# Mutating a nanobody against a Methylobacterium phage tail protein

The site on this phage tail protein, from an unclassified Methylobacterium, poses a problem of mixed chemistry. Its largely helical surface intersperses small and bulky nonpolar residues with acids and bases, so a binder must cover hydrophobic patches without burying charges that lack partners.

Target sequence: MLNLSPAPTEPTWIDLMEGVRLQIRPRSIVHILVSREAAGKAYIEERDAGLLDEASDLRATTAMVIRYARAVIADWSGIGDTNGDPAPVTPENVDALMARWDAYERFDQLVFTPALNANAGQSVDAAA

Starting nanobody (VHH) sequence: EVQLVESGGGLVQAGGSLRLSCVASGIDIENNITAWYRQPPGNERDWVATIFGTKIAYADSVKGRFTVSRDNAKNTLYLQMNSLEPEDTATYYCWDIFNRIWGQGTLVTVSS

A model of the two together, with the target as the first chain:
């Protein structure tokens, strides 16, 4: 028997790191699909250019996480531009956020990996 | 549930051949990026080969000796290993990039 769970209907705020919060759109199959497309595209582009090497799988995975961030980040706080003014959520600014190792790792742990586990049919047990 | 299960490892003499299998469930291997990695004893996992659609890439250390193939009806990825050398000794893993899922691994031991 397939047990259906209600999908989230509202964006939620998460604490990415000290002083930085992200508003995350409700999970959608489209978000996962566009992320997988980005991974496939990154891999194909490297292959067609003759550039495949031992890190190509990691670059494809990274492209997948970053594309998911572009798709699901609706708003944020605690992020400024080079002048210190509030930075708008744009693809370029999401890329800049995700270029930081600490932001990338936290986003992957808090947002992307749970979305993958739910989509893959694996349950993530609550911490006891 | 997405699972990858490797099999076909064993002990083989240098110069010999082995064929490894990776059986997937919960995904269609045809529509995913799937890879073989290996972990020599006491070392890091090393990339061996990746397949996406009809396109395959190999690590330089295995080109010409190893061949990846896929049987879509059986949802199975294969690694044909020829001209094996002792440095090919490792636990071999199947990896699915889209779901970031590893198999349990199958041990290959190449003796001189």
């Amino acid at each position: 028997m397939l047990n259906l769970s209600p999908a989230p209907t509202e964006p939620t705020w998460i604490d990415l790191m000290e002083g930085v919060r992200l508003q995350i759109r409700p999970r959608s199959i489209v978000h996962i699909l566009v992320s997988r497309e980005a991974a496939g595209k990154a891999y194909i582009e490297e292959r067609d250019a003759g550039l495949l090497d031992e890190a190509s799988d990691l670059r494809a995975t990274t492209a997948m996480v970053i594309r998911y961030a572009r798709a699901v980040i609706a708003d944020w706080s605690g992020i400024g531009d080079t002048n210190g003014d509030p930075a708008p959520v744009t693809p370029e600014n999401v890329d800049a956020l995700m270029a930081r190792w600490d932001a990338y790792e936290r986003f992957d742990q808090l947002v992307f990996t749970p979305a993958l586990n739910a989509n893959a049919g694996q349950s993530v047990d609550a911490a006891a | 549930e997405v699972q990858l299960v490797e099999s076909g490892g064993g002990l083989v003499q240098a110069g010999g051949s082995l064929r490894l299998s990776c059986v997937a469930s919960g995904i269609d291997i045809e529509n995913n990026i799937t890879a073989w990695y290996r972990q020599p004893p006491g070392n890091e996992r090393d990339w061996v080969a990746t397949i996406f659609g009809t396109k395959i890439a190999y690590a330089d250390s295995v080109k010409g000796r190893f061949t990846v193939s896929r049987d879509n009806a059986k949802n199975t990825l294969y690694l044909q290993m020829n001209s094996l050398e002792p440095e090919d000794t490792a636990t071999y893993y199947c990896w699915d990039i889209f779901n970031r899922i590893w198999g349990q691994g199958t041990l290959v031991t190449v003796s001189s």

All structures and binding effects described here are computed, not measured. Each step mutates the reference, meaning the best design so far. Numbering runs sequentially along each chain rather than by an antibody scheme, and residues belong to the binder unless assigned to the target.

## Step 1: Trp95Phe/Ile97Tyr

In CDR3, Trp95 grazes target Asp57 and Ile97 rests against it. The double mutant scores far below the starting design and has no reliable bound structure. Tyrosine may be too bulky here, but the loss of tryptophan could also be responsible.

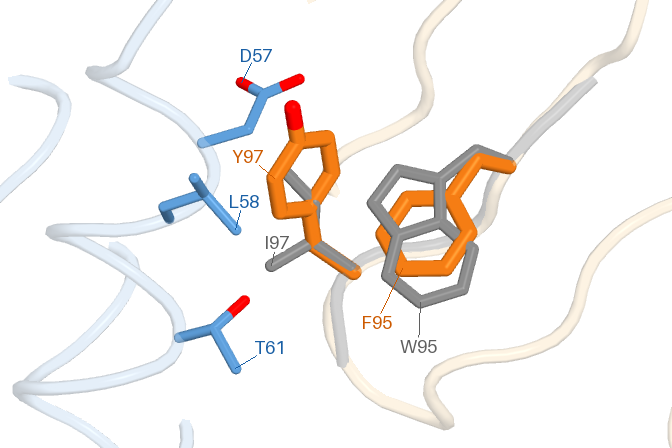
Trp95Phe/Ile97Tyr overlaid on the earlier pose, with old side chains gray, new ones orange and target Asp57, Leu58 and Thr61 blue. These views use one predicted model apiece and draw its polar contacts as dashes; the text follows the consensus of the predictions, so the two can differ.

## Step 2: Phe52Tyr/Ala57Gly

In CDR2, Phe52 covers target Gly40, Tyr43 and Ile44, while Ala57 touches target Leu52. Predicted binding is improved, and this variant becomes the reference. Tyr52 covers the same patch, and backbone hydrogen bonds appear from Gly57 to target Tyr43 and from Ile56 to target Arg47. Removing the alanine methyl may let the strand approach more closely, although the two mutations cannot be credited separately.

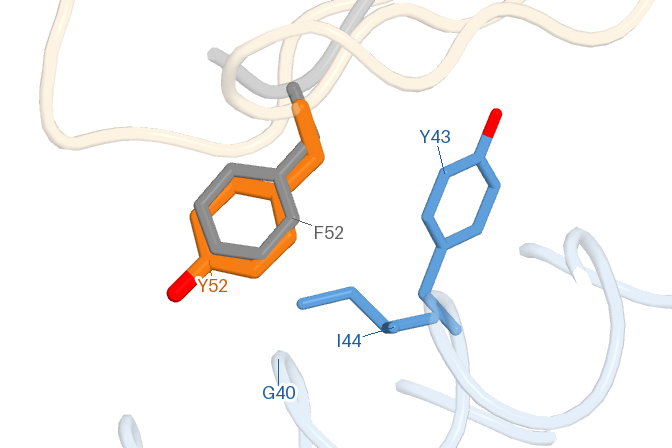
Phe52Tyr beside target Gly40, Tyr43 and Ile44.

## Step 3: Tyr52Thr/Lys55Tyr

Tyr52 lies over the target patch around Gly40, and its CDR2 neighbor Lys55 contacts target Arg47 and forms a salt bridge with target Asp48. Computed binding goes down. Thr52 makes no lasting contact, and Tyr55 meets target Arg47 and Leu52 but cannot pair with the acid. Thr50 and Ile56 also lose their backbone hydrogen bonds to the target. These losses apparently outweigh some added packing by Ile97.

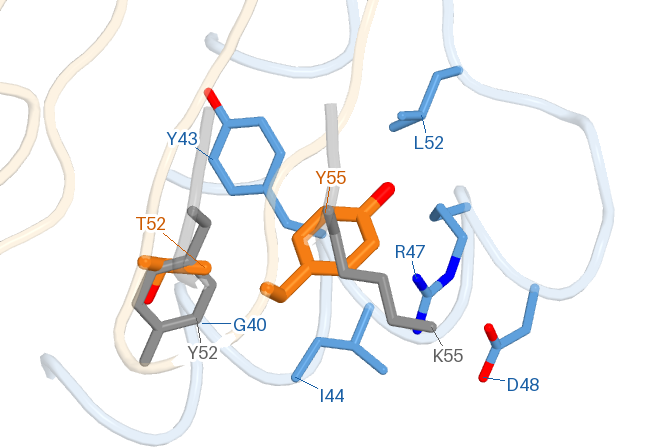
Tyr52Thr/Lys55Tyr with target Tyr43, Ile44, Arg47, Asp48 and Leu52.

## Step 4: Ile97Leu

Ile97, which touches target Asp57, is exchanged for its isomer. Predicted binding is essentially unchanged, so the reference stays. Leu97 keeps that contact and also reaches target Met64, suggesting room for either aliphatic shape.

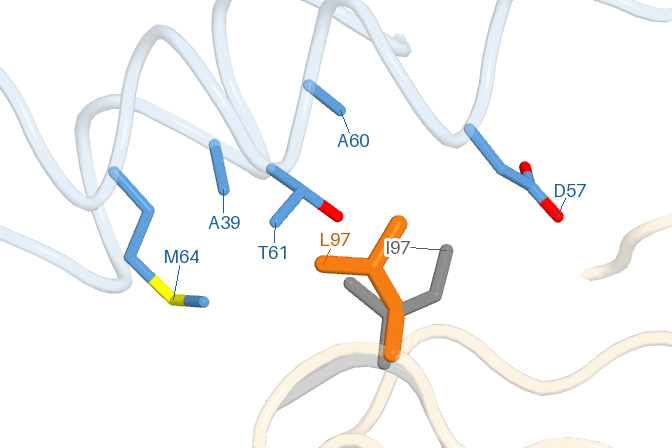
Ile97Leu among target Asp57, Ala60, Thr61 and Met64.

## Step 5: Phe98Met

Phe98 in CDR3 leans on target Arg36 and Ala39. The predicted effect of methionine is negative. Met98 touches the same residues, so the contacts alone do not explain the result. A flat ring may fit against arginine better than a flexible chain does.

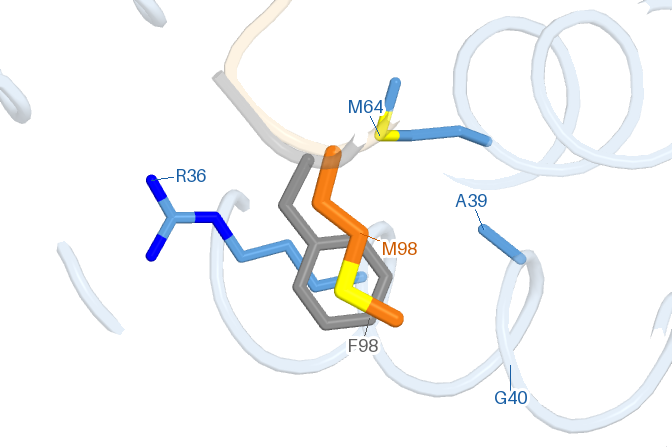
Phe98Met near target Arg36, Ala39, Gly40 and Met64.

## Step 6: Tyr52Ile/Ile97Leu

Tyr52 spans target Gly40, Tyr43 and Ile44, and Ile97 meets target Asp57. The pair is disfavored by the calculation. Leu97 adds target Ala60, but Ile52 misses target Gly40 and Thr50 loses its backbone bond to target Tyr43. Since Ile97Leu alone is neutral, position 52 is the likelier cause.

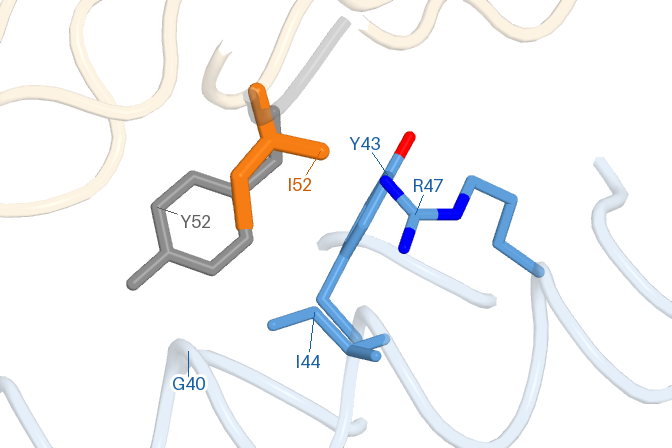
Tyr52Ile facing target Gly40, Tyr43, Ile44 and Arg47.

## Step 7: Ile33Thr/Tyr52Phe

Ile33 in CDR1 touches target Ala39, while Tyr52, over target Gly40, reverts to its starting identity. Computed binding drops sharply, and no dependable complex emerges. Phe52 supports an interface in the starting design, which casts suspicion on the smaller, more polar Thr33 without isolating it.

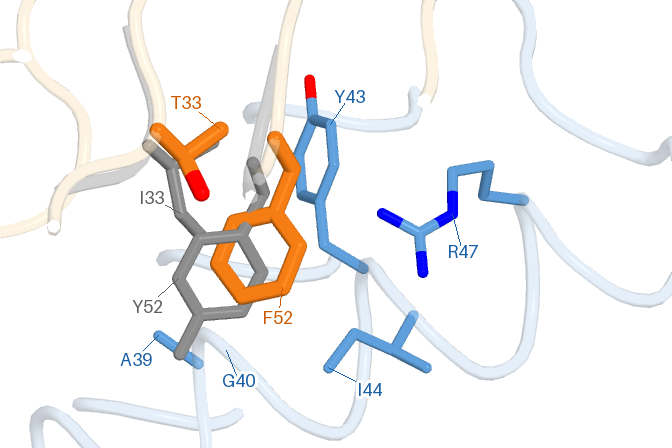
Ile33Thr/Tyr52Phe with target Ala39, Gly40, Tyr43 and Ile44.

## Step 8: Thr50Glu/Arg100Trp

Thr50 in CDR2 hydrogen-bonds to target Tyr43 and Asp57. Arg100 in CDR3 lies along target Met64, Phe112 and Leu116, pairs with target Asp108 and hydrogen-bonds to target Thr113. The predicted effect is strongly negative, with the binder's placement left uncertain. Either mutation could be responsible, since glutamate brings a like charge toward target Asp57 and tryptophan cannot form the salt bridge.

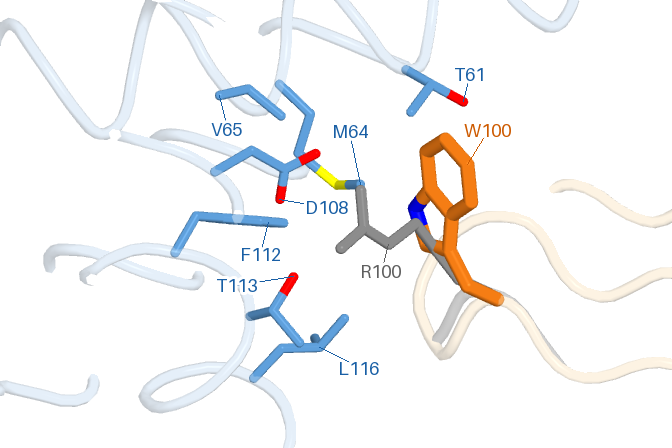
Arg100Trp overlaid on the earlier pose, with target Met64, Asp108, Phe112, Thr113 and Leu116.

## Step 9: Asn32Ser/Tyr52Leu

Asn32 in CDR1 has no stable partner, whereas Tyr52 sits on target Gly40, Tyr43 and Ile44. The variant scores about level with the reference and is not adopted. Leu52 preserves that whole patch, though Tyr37 loses packing against target Asp57 and Arg100 against target Leu116. An aromatic ring thus seems dispensable at position 52.

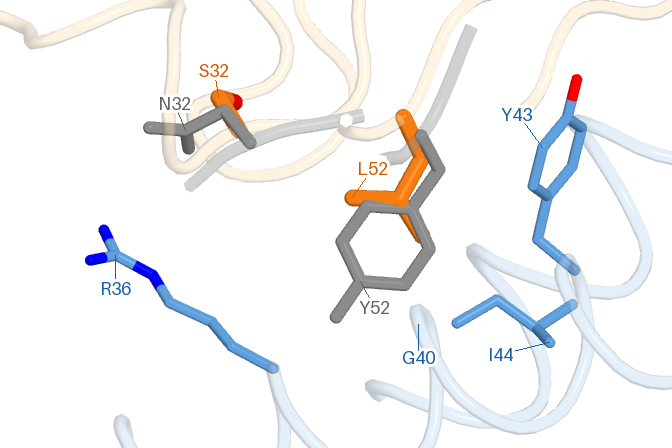
Asn32Ser/Tyr52Leu with target Arg36, Gly40, Tyr43 and Ile44.

## Step 10: Ile56Met

Ile56 in CDR2 makes a backbone hydrogen bond to target Arg47. Methionine reduces predicted binding. Met56 only brushes that arginine, and the backbone bond from Thr50 to target Tyr43 also disappears. The beta-branched isoleucine may help hold the strand in a shape that aligns these bonds.

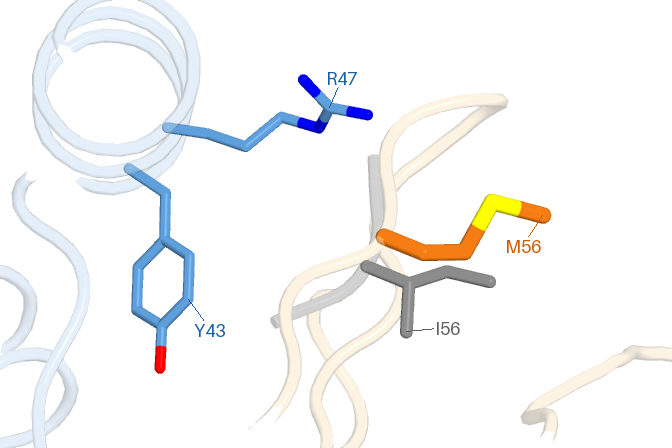
Ile56Met beside target Tyr43 and Arg47.

## Step 11: Asn31Asp/Ile33Arg

Within CDR1, Asn31 makes no persistent contact and Ile33 meets target Ala39. The calculation strongly disfavors this pair and yields no trustworthy binding mode. Forcing a long, charged arginine into a partly nonpolar space is a plausible cause, though Asp31 may contribute.

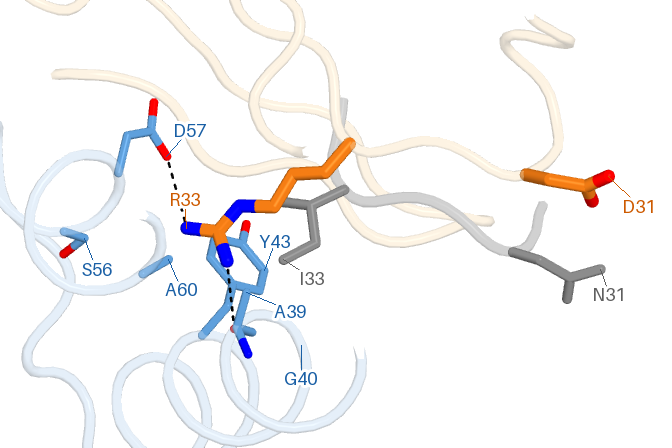
Asn31Asp/Ile33Arg with target Ala39, Tyr43, Asp57 and Ala60.

## Step 12: Tyr52Asn

A small amide replaces the ring that covers target Gly40, Tyr43 and Ile44. This mutant scores far below the reference and cannot be placed reliably. Asparagine resembles the tolerated leucine in shape but is polar, which suggests that the patch needs a hydrophobic cover.

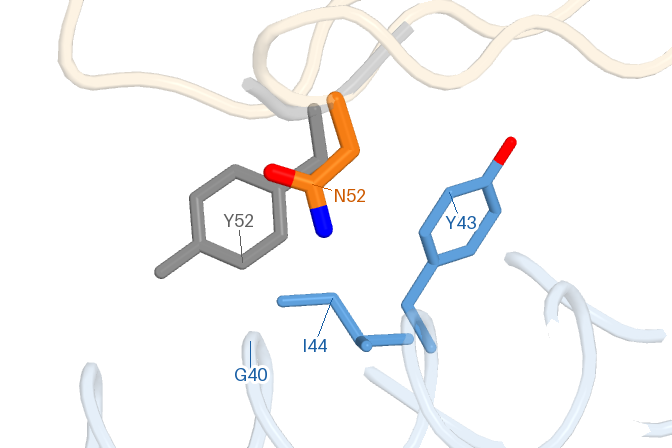
Tyr52Asn with target Gly40, Tyr43 and Ile44.

## Step 13: Asn32Ser/Tyr52Ile

Asn32 lacks a regular contact, and Tyr52 occupies the patch around target Gly40. Predicted binding is reduced. Ser32 remains unengaged, Ile52 touches target Ile44 and Arg47 but leaves target Gly40 and Tyr43, and Thr50 loses its backbone bond. This variant differs from that of step 9 only by isoleucine in place of leucine, so branching close to the backbone probably fits poorly here.

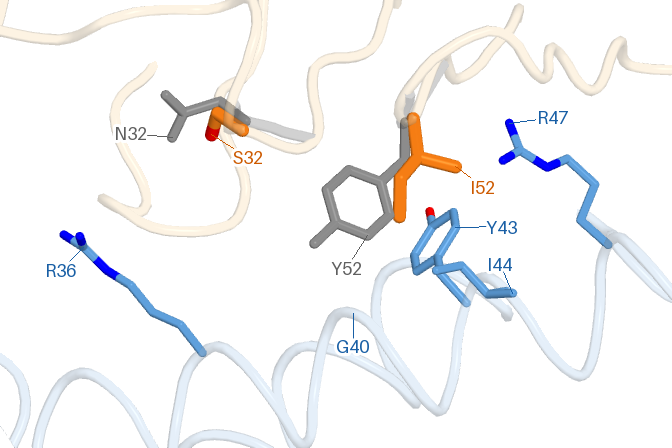
Asn32Ser/Tyr52Ile with target Gly40, Tyr43, Ile44 and Arg47.

## Step 14: Asn32Leu/Asn99Arg

Asn32 has no consistent partner, and Asn99 in CDR3 only skims target Leu116 in the reference. Computed binding falls. Leu32 finds no partner either, while Arg99 lands near target Arg36. Repulsion between these positive charges is the likely cost, despite a new contact between Arg100 and target Thr61.

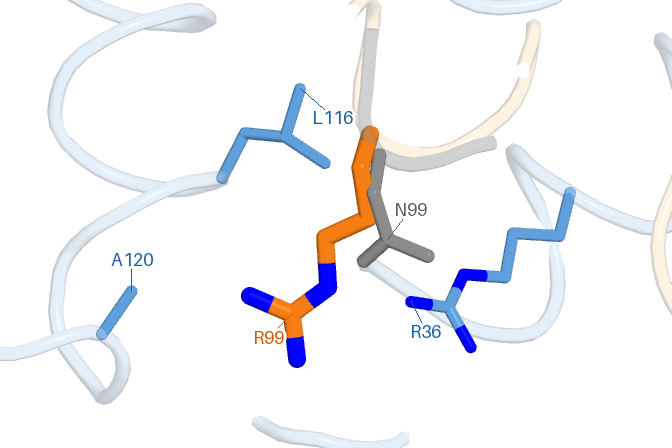
Asn99Arg with target Arg36, Leu116 and Ala120.

## Step 15: Tyr52Phe/Arg100His

Tyr52 rests on target Gly40, Tyr43 and Ile44, and Arg100 combines nonpolar packing with its salt bridge to target Asp108. Predicted binding is greatly reduced, and the bound arrangement is unresolved. Histidine is shorter and mostly neutral, so it probably cannot replace arginine. However, Tyr52Phe is never tested alone and may share the blame.

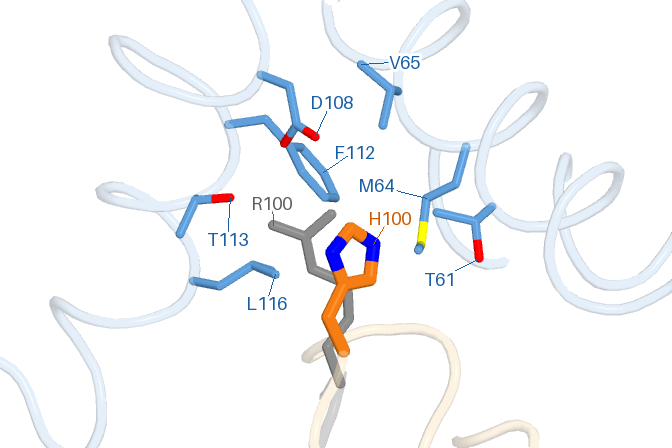
Arg100His with target Met64, Asp108, Phe112, Thr113 and Leu116.

## Step 16: Ile33Tyr

Ile33, in contact with target Ala39, gives way to a larger aromatic residue. The mutant scores above the reference and replaces it. Tyr33 settles against target Tyr43, Asp57 and Ala60 and hydrogen-bonds to the aspartate. A ring with a polar tip plausibly suits this mixed surface.

Elsewhere, Trp47 gains a backbone bond to target Glu54, while Phe98 leaves target Ala39 and Arg100 loses its bond to target Thr113. Like charges also draw together: Asp46 nears target Glu54, and Lys55 nears target Arg47.

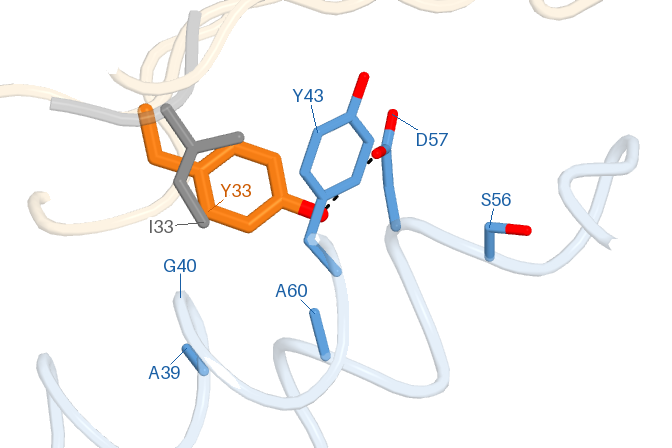
Ile33Tyr among target Ala39, Tyr43, Asp57 and Ala60.

## Step 17: Phe98Ile

Phe98 now rests on target Arg36 alone. Isoleucine has a large negative predicted effect and leaves no convincing model of the complex. Together with the methionine result, this suggests that hydrophobicity is insufficient here and that the aromatic face matters.

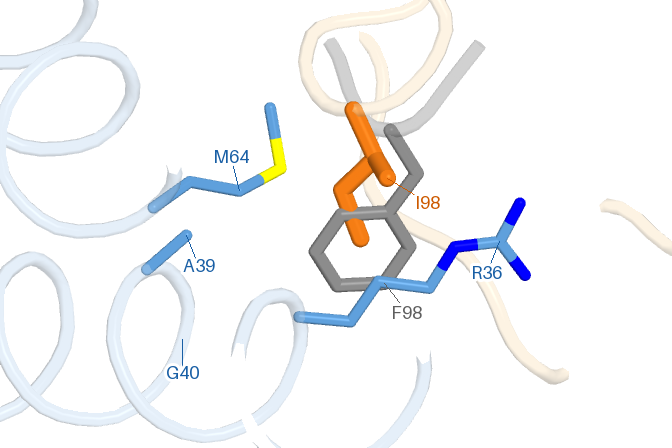
Phe98Ile overlaid on the earlier pose, with target Arg36, Ala39, Gly40 and Met64.

## Step 18: Gly53Glu/Ile97Leu

Gly53 in CDR2 has no sustained contact, and Ile97 abuts target Asp57. Computed binding goes up, and both mutations enter the reference. Glu53 lightly touches target Ile44, while Leu97 nestles against target Ala60, Thr61 and Met64. Arg100 regains its bond to target Thr113 and Asp46 is no longer close to target Glu54, although Trp47 loses its packing with target Leu52 and its backbone bond to target Glu54. Better nonpolar packing may help, but Ile97Leu is neutral in step 4, so the gain could depend on Glu53 or on the presence of Tyr33.

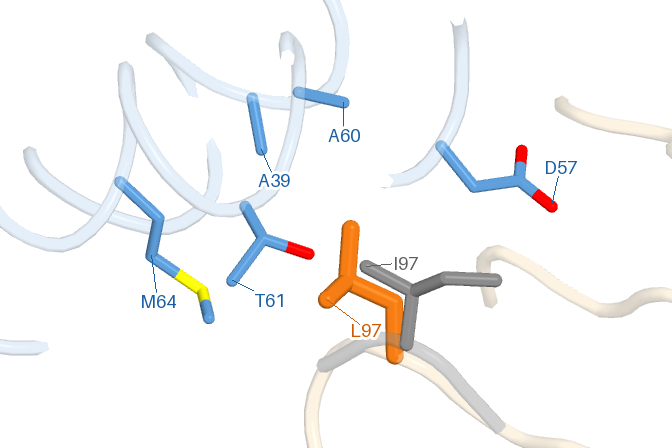
Ile97Leu with target Ala39, Asp57, Ala60, Thr61 and Met64.

## Step 19: Asp28Leu

Asp28 in CDR1 has no steady partner on the target. Predicted binding stays about the same, and the reference is retained. Leu28 is equally unengaged, probably because the position lies outside the interface.

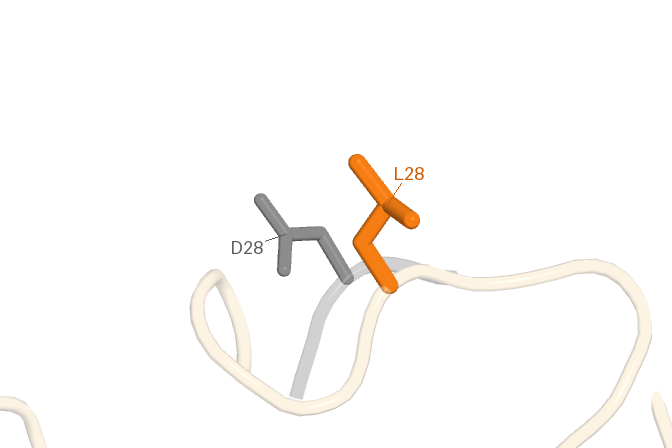
Asp28Leu, with no target residue near enough to be drawn.

## Ile33Tyr/Phe52Tyr/Gly53Glu/Ala57Gly/Ile97Leu

The best design overall combines the mutations from steps 2, 16 and 18. It scores far above the starting nanobody, and its interface is predicted with confidence.

Final sequence: EVQLVESGGGLVQAGGSLRLSCVASGIDIENNYTAWYRQPPGNERDWVATIYETKIGYADSVKGRFTVSRDNAKNTLYLQMNSLEPEDTATYYCWDLFNRIWGQGTLVTVSS

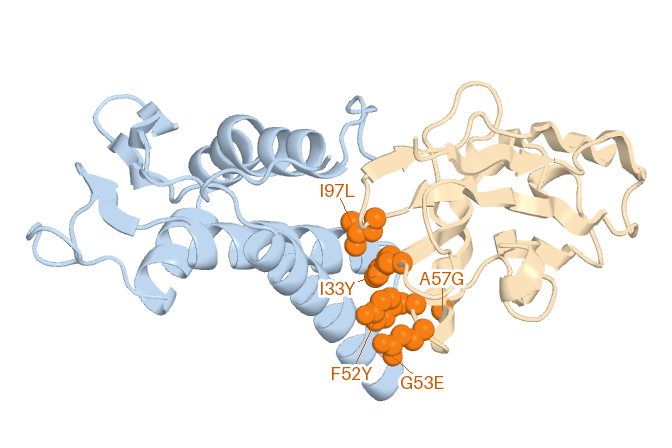
The final complex, with the target pale blue, the binder pale orange and side chains that differ from the start as orange spheres.

## What this target wants from a binder

The predictions favor hydrophobic cover for target Gly40, Tyr43 and Ile44, supplied by tyrosine or leucine at binder position 52. They also favor tyrosine at 33, which joins Thr50 and framework Tyr37 in hydrogen-bonding to target Asp57. Along CDR2, the preferred design uses Ile56 and Gly57 for backbone bonds and Lys55 for a salt bridge to target Asp48.

In CDR3, the calculation prefers aromatic Phe98 against target Arg36 and retains Arg100 opposite target Asp108, with Leu97 beside target Met64. The support for Thr50, Glu53, Lys55, Gly57 and Arg100 comes from paired mutations, as does the gain with Leu97, so their individual contributions are less certain.

The predictions argue against small polar or beta-branched residues at 52, methionine at 56 and nonaromatic replacements at 98. More tentatively, they disfavor threonine or arginine at 33, tyrosine at 97, and charges placed near their like, such as glutamate at 50 or arginine at 99.